Designing a minibinder against symmetrical bis(5'-nucleosyl)-tetraphosphatase

This site on the symmetrical bis(5'-nucleosyl)-tetraphosphatase of Eubacteriales mixes leucines, isoleucines and aromatic rings with lysines and carboxylates. A binder has to cover the greasy surface without burying those charges unpaired. All structures and binding effects described here are computed, not measured.

Target sequence: MNVAEACYDLAERFDADKKRCYLAGLLHDIMKEDLPESQRQMTIDSGMAPDPAEIDTPALWHAVAGAAFVRDKLGITDEEILAGIRFHTIGCAKMTKLEKIVYLGDMISAERSYKDVDKFRKICRDDLDKAMSVALIYNIGDVCKKCGYLPRYTFEAYNYYLKYNKNKESL

Starting binder, 77 residues: REERLEILRELVRRFLSGPPSRPARKFFRAMFGWGRPSRGSSEEARRRLRELAEEFDDDPEAREYAELLARFIDLRR

The two are predicted to dock like this:
């Protein structure tokens, strides 16, 4: 809900398409409250190359299932919006501006209150690529602390975006 | 149901066809928040819809969104 507004504000700041970014932010969690069994099956059948780590991680199903739902049931064929939803939990290498905005908007929306969130909001407003590196460091750290599976897309994104974080900044 | 999907498609089409106006954003946010079948009773959703519509009194765009959202809420059964 507040994620759509965060995406709109980032899009305005970085001269991206505000309407498309708002819509992607609004739709990113559309499948989150659906039955887990349905989410898993939609993930498997999505055609979006889910990683084995994604198939084995219930918390990741809604992103893939959500993108499939938006494509198949809402008739949205905008591949950038679909990718923004698809990868908003795990990231990937070489994301477009819209895709980065959805990923980061989900982490900085107004209701977020984790430690250092205001510092991270400032980073996001200054540099999307650096913000991606900072976000991936934080999220991979969390995955490791929880002994979770780490998707291949996620560590590829980490390696790709690290070059934009020359000061090795982390939260 | 298919009727709910058709309303969702109509709301998406309207949102994409015009500027990202304040009414468009507020009603679209409501549609994917408290207007969803899983987010509470139809009575509460109708009350919130009335409050939201009053915020935009006399705005034809807001009226059109309010009508679509009302139909969506009524299809919760």
């Amino acid at each position: 809900m507040n994620v759509a507004e965060a995406c709109y504000d980032l899009a305005e700041r970085f001269d991206a398409d505000k309407k498309r970014c708002y819509l992607a932010g609004l739709l990113h969690d559309i499948m989150k409250e659906d039955l887990p069994e349905s989410q898993r099956q939609m993930t498997i059948d999505s055609g979006m190359a889910p990683d084995p780590a994604e198939i084995d991680t219930p918390a990741l199903w809604h992103a893939v299932a959500g993108a499939a739902f938006v494509r198949d049931k809402l008739g949205i064929t905008d591949e950038e919006i679909l990718a923004g939803i698809r990868f908003h939990t795990i990231g990937c290498a070489k994301m477009t501006k819209l895709e980065k905005i959805v990923y980061l908007g989900d982490m900085i929306s107004a209701e977020r209150s984790y430690k250092d969130v205001d510092k991270f909001r400032k980073i996001c407003r200054d540099d999307l690529d650096k913000a991606m590196s900072v976000a991936l460091i934080y999220n991979i750290g969390d995955v490791c602390k929880k002994c979770g599976y780490l998707p291949r897309y996620t560590f590829e994104a980490y390696n790709y975006y690290l070059k934009y974080n020359k000061n090795k900044e982390s939260l | 149901r298919e009727e709910r999907l058709e309303i969702l498609r109509e709301l998406v089409r309207r949102f994409l066809s015009g500027p990202p106006s304040r009414p468009a954003r507020k009603f679209f946010r409501a549609m994917f928040g408290w207007g969803r079948p899983s987010r509470g009773s139809s009575e509460e959703a109708r009350r919130r819809l009335r409050e939201l519509a009053e915020e935009f009194d006399d705005d034809p765009e807001a009226r059109e969104y309010a009508e679509l959202l009302a139909r969506f809420i009524d299809l919760r059964r």

The binder meets the target with its first two helices and their adjoining loops. Each trial makes replacements in the template, the best binder so far.

The first trial is R29->T, in helix 2, where the arginine rests against target M1. Following this replacement, the binder is predicted to bind about as strongly as before, and the template stays. Threonine keeps that contact and hydrogen-bonds to target Y22, without evident benefit.

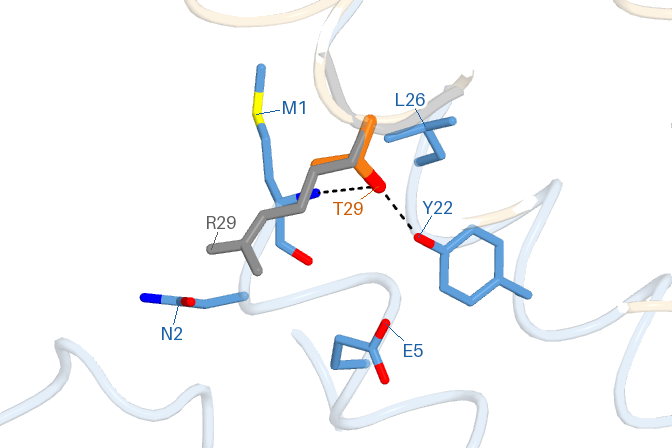
R29->T near target M1 and Y22, with the old side chain gray, the new one orange and target residues blue. In every panel, a dashed line is a polar contact in that particular model; the text follows the consensus of the predictions, so the two can differ.

Next, F15->G removes a helix 1 ring lying on target K19, Y22 and L23, while R36->Q changes a helix 2 arginine hydrogen-bonded to target I30's backbone. With both engineered in, the target is expected to find the binder a far looser partner. No reliable pose emerges. Glycine probably costs both packing and helix stability, though either replacement could be responsible.

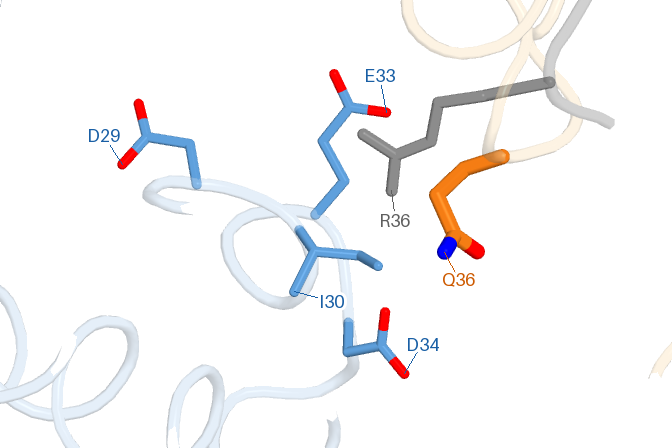
R36->Q overlaid on the template's pose, near target D29, I30 and E33.

F28->P and R36->F replace the helix 2 ring covering target L23 and L26 and that same arginine. The variant is predicted to be far less able to bind. Its placement is uncertain, but proline, lacking an amide hydrogen, plausibly disrupts the helix.

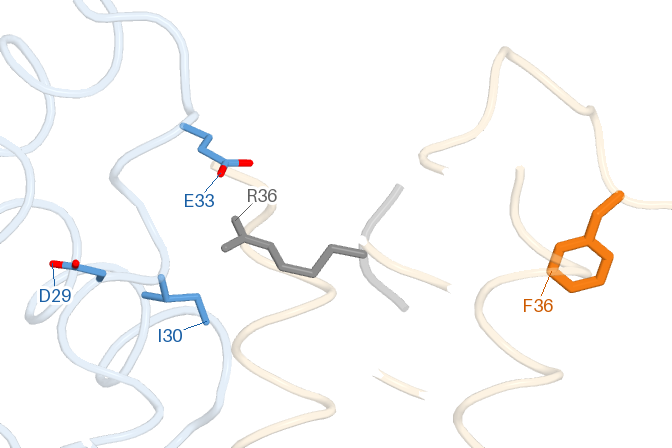
R36->F overlaid on the template's pose, beside target D29, I30 and E33.

F15->L revisits the ring on target K19, Y22 and L23, and R25->V replaces a helix 2 arginine that pairs with target E5 and lies along target Y8 and Y22. Think of the pair as a predicted downgrade. The model settles on no pose, though valine clearly cannot supply the salt bridge.

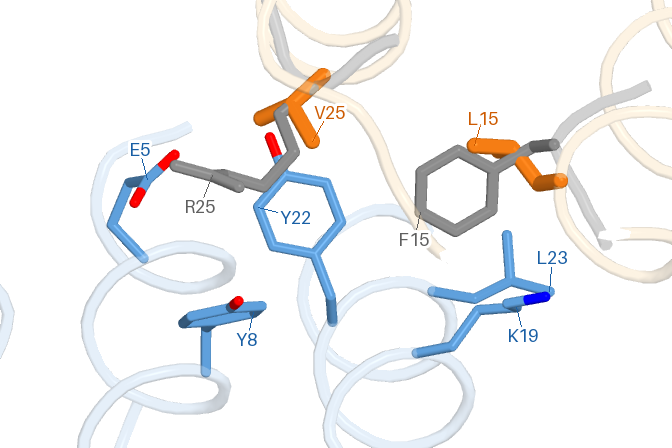
R25->V and F15->L on the template's pose, with target E5, Y8, Y22 and L23.

L5->I alters a helix 1 contact with target F69 and K73, and F32->D a helix 2 contact with target L26, L27 and I30. Following these replacements, modelled binding is weaker. There is no dependable pose, but burying a carboxylate among aliphatic side chains is likely costly.

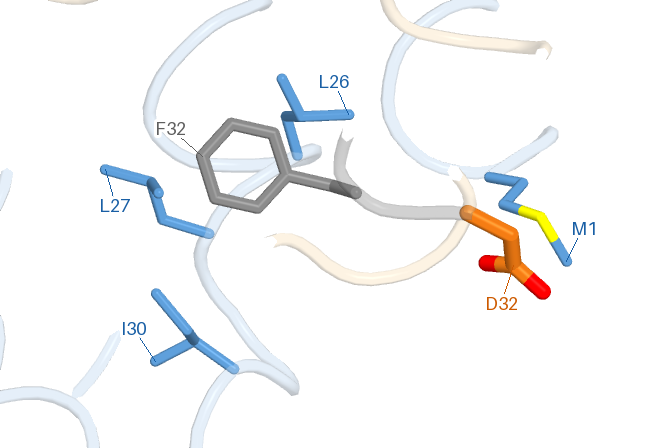
F32->D on the template's pose, facing target L26, L27 and I30.

R9->N changes a helix 1 arginine that hydrogen-bonds to target K73's backbone and touches target L74. With it come F28->Y, over target L23 and L26, and R29->Y, beside target M1. The target is expected to find this a looser partner. With the docking unresolved, asparagine's short reach and the added hydroxyls are all suspects.

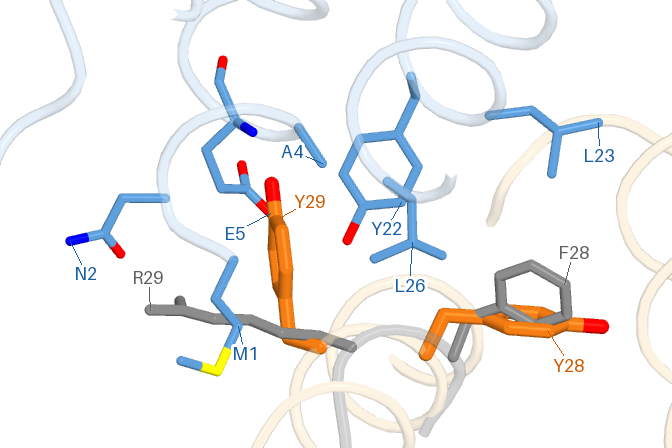
R29->Y and F28->Y on the template's pose, near target M1, L23 and L26.

S17->A replaces a helix 1 serine that grazes target K19, and R29->A the arginine against target M1. The variant is predicted to be better able to bind and becomes the template. The contacts are unchanged and do not explain the gain; alanine's preference for helices may contribute.

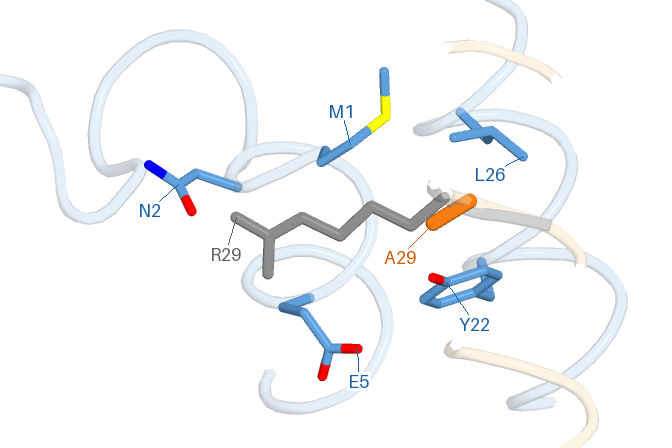
R29->A beside target M1, Y22 and L26.

L16->R changes a helix 1 residue that leans on target L23 and hydrogen-bonds through its backbone to target K19. Think of it as a predicted upgrade, and it is carried forward. Arginine keeps both interactions and also reaches target I76. Its long stem probably stands in for leucine, while its charge may suit the nearby target D78.

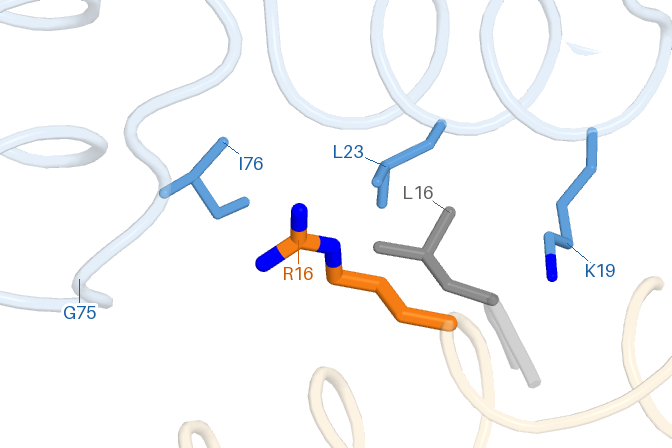
L16->R among target K19, L23, G75 and I76.

L8->V shortens a helix 1 contact with target L74, R9->S replaces the partner of target K73's backbone, and F32->Y adds a hydroxyl over target L26, L27 and I30. Following these replacements, computed binding is far weaker. No pose is trustworthy, so the loss cannot be apportioned.

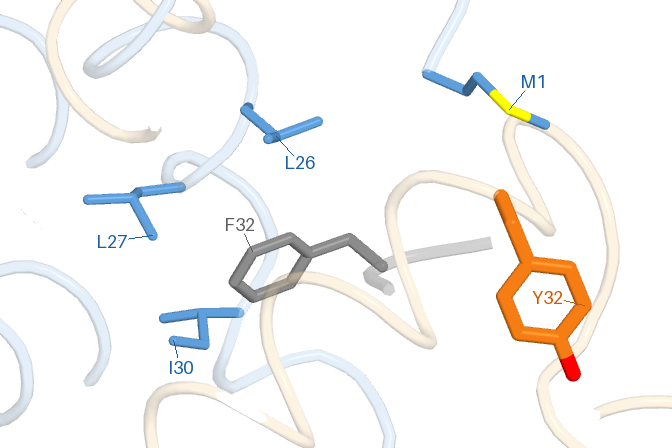
F32->Y on the template's pose, against target L26, L27 and I30.

R9->K and R25->Q change the arginines engaging target K73 and E5, respectively, and A30->P changes a helix 2 residue with no lasting target contact. The target is expected to find this a far looser partner. The arrangement is uncertain, but a lost salt bridge and a proline within the helix are plausible causes.

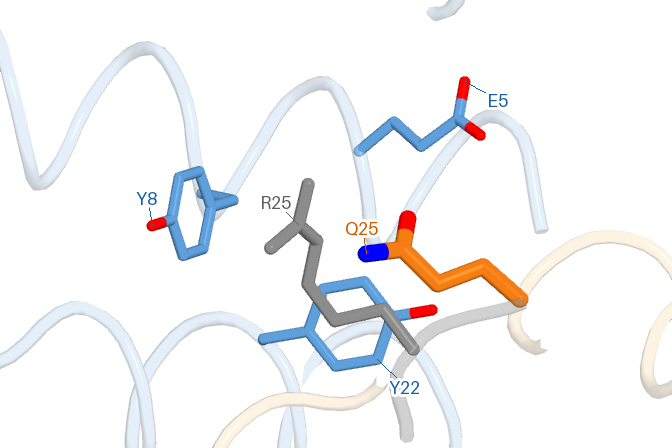
R25->Q with target E5, Y8 and Y22.

L5->T replaces the leucine that now rests on target K73. The variant is predicted to be less able to bind. Threonine only brushes target F69, K73 and L74, which suggests that this position needs a longer nonpolar side chain.

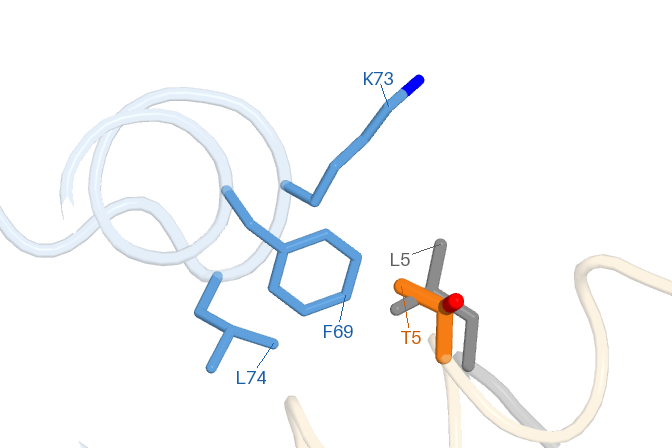
L5->T near target F69, K73 and L74.

L8->I and V12->A alter helix 1 contacts with target L74 and I76, respectively, while A30->L enlarges a residue with no regular target partner. Think of the set as a large predicted downgrade. No convincing pose results; poorer packing along helix 1 is one possible reason.

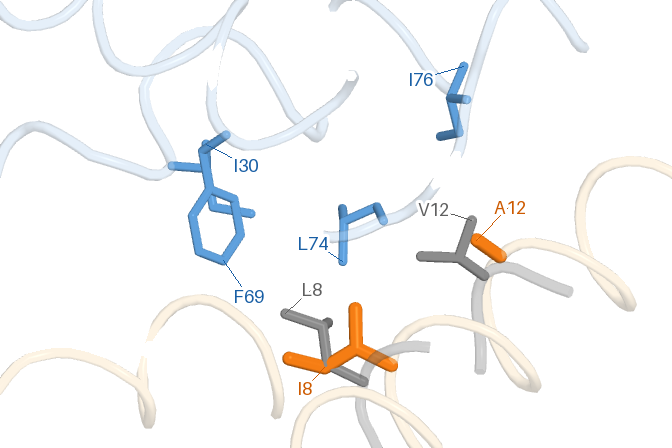
L8->I and V12->A near target L74 and I76.

L8->Y puts a ring where leucine meets target L74, and R39->E reverses a loop charge paired with target E33. Following both, the binder is predicted to bind far more weakly. Without a settled pose, crowding and charge repulsion remain equally possible explanations.

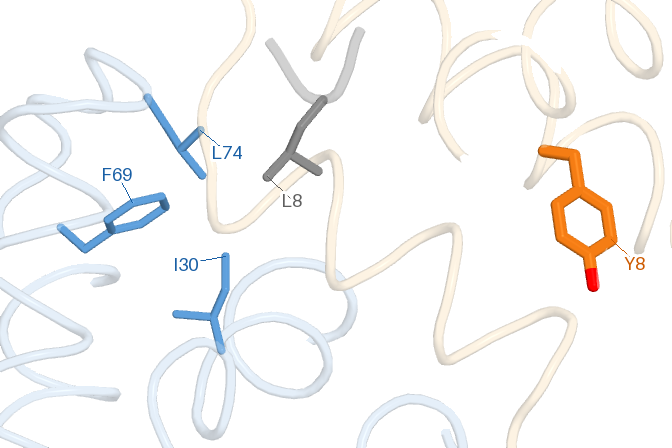
L8->Y on the template's pose, beside target I30, F69 and L74.

L5->K replaces the leucine on target K73, and F32->L the ring on target L26, L27 and I30. The target is expected to find this a much looser partner. The binder cannot be placed reliably, though setting one lysine against another is probably unfavorable.

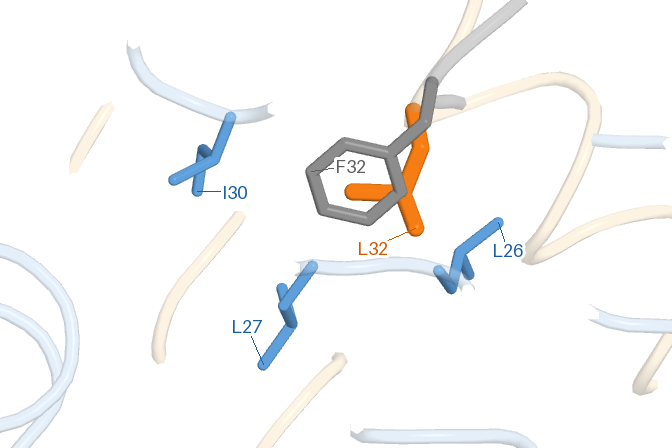
F32->L on the template's pose, with target L26, L27 and I30.

F32->V replaces that same ring. In the following loop, P37->Q changes a proline without a consistent target contact, and S38->R a serine hydrogen-bonded to target E33. The variant is predicted to be better able to bind, and all three enter the template. Valine here contacts only target L26, glutamine skims target E33, and the new arginine lies against target E33 and L35. Binder R36 gains a salt bridge to target D29, while binder R39 loses its bridge to target E33. A better fit to this acidic edge may be the reason, but no single replacement can be credited.

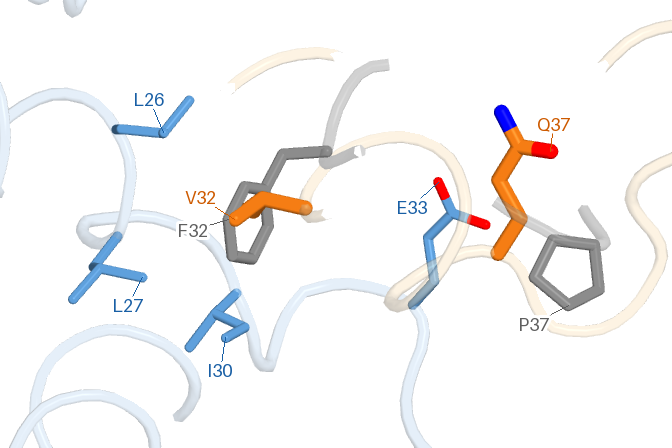
F32->V and P37->Q with target L26, L27, I30 and E33.

G35->H adds a side chain late in helix 2, where glycine makes no persistent target contact. Think of it as a predicted upgrade, and it joins the template. Histidine settles against target I30, binder R36 gains packing against target D29 and E33, and binder R38 forms a salt bridge with target D34. Replacing flexible glycine probably steadies the helix end as well as covering more surface.

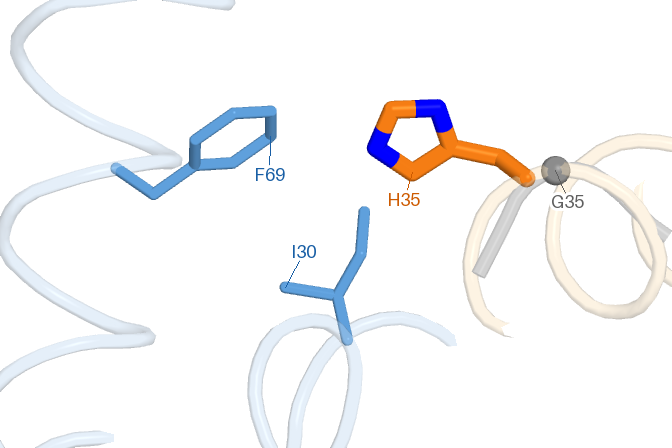
G35->H near target I30 and F69.

R16->E reverses the charge of the residue touching target L23 and bonded through its backbone to target K19. Following this replacement, modelled binding is far weaker. That bond survives but the packing goes; binder G18 also loses its backbone bond to target K19, and binder P20 its contact with target Y8. The shorter, acidic side chain probably covers the leucine poorly and may be repelled by target D78.

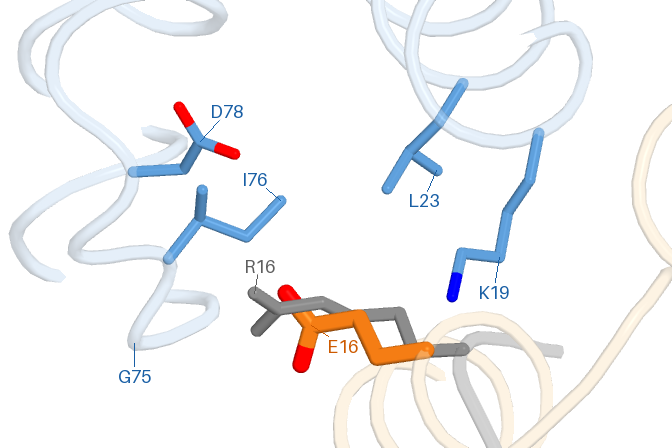
R16->E among target K19, L23, I76 and D78.

I73->V trims a residue in the binder's helix 4, away from the target. The variant is predicted to be less able to bind, so isoleucine stays. Valine makes no contact either, yet the bridge from binder R38 to target D34 disappears. The effect is presumably indirect, perhaps through the binder's internal packing.

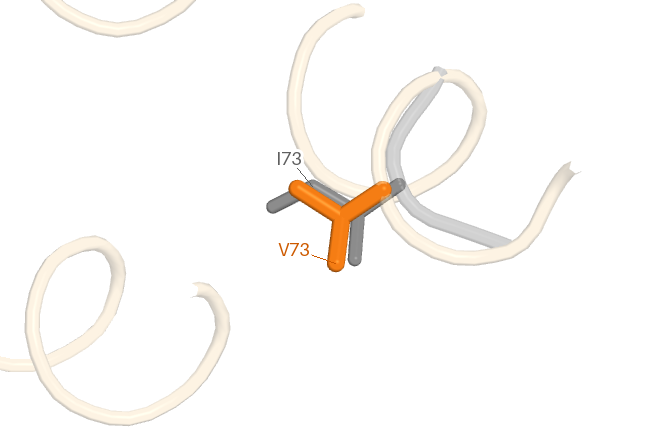
I73->V, with no target residue close enough to draw.

The best design carries S17->A, R29->A, L16->R, F32->V, P37->Q, S38->R and G35->H. It has a confidently modelled interface and is predicted to bind far better than the starting binder.

Final sequence: REERLEILRELVRRFRAGPPSRPARKFFAAMVGWHRQRRGSSEEARRRLRELAEEFDDDPEAREYAELLARFIDLRR

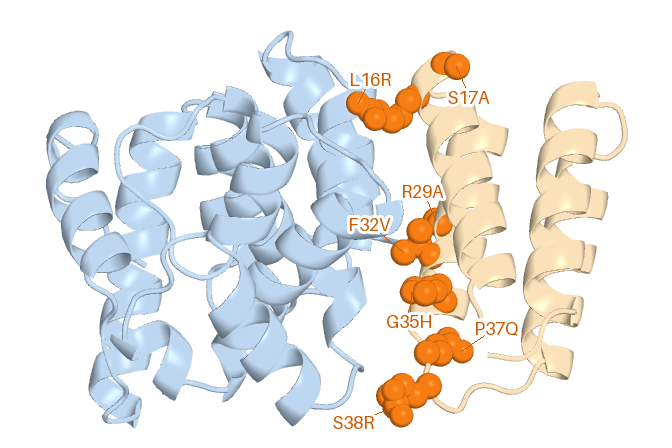
The final complex, with the target pale blue, the binder pale orange and side chains that differ from the start as orange spheres.

The predictions favor a nonpolar binder face bordered by arginines. In helix 1, binder L5, L8, V12 and F15 cover target F69, L74, I76 and L23. In helix 2, binder F28, V32 and H35 cover target L23, L26, L27 and I30, with the valine reaching the last three in the final model. Small side chains can serve at binder positions 29 and 32, at least alongside their companion replacements. Around this face, binder R25 pairs with target E5, binder R36 and R38 meet target D29, E33 and D34, and binder R9 holds target K73's backbone. At binder position 16, arginine is favored over leucine.

Single replacements argue against an acid at binder position 16, a short polar residue at 5, and trimming I73 outside the interface. Combined replacements suggest, less surely, avoiding proline or glycine within the contact helices, charges on the nonpolar face, reshaping binder L8, and giving up the binder's rings at 15 and 28 or its arginines at 9 and 25.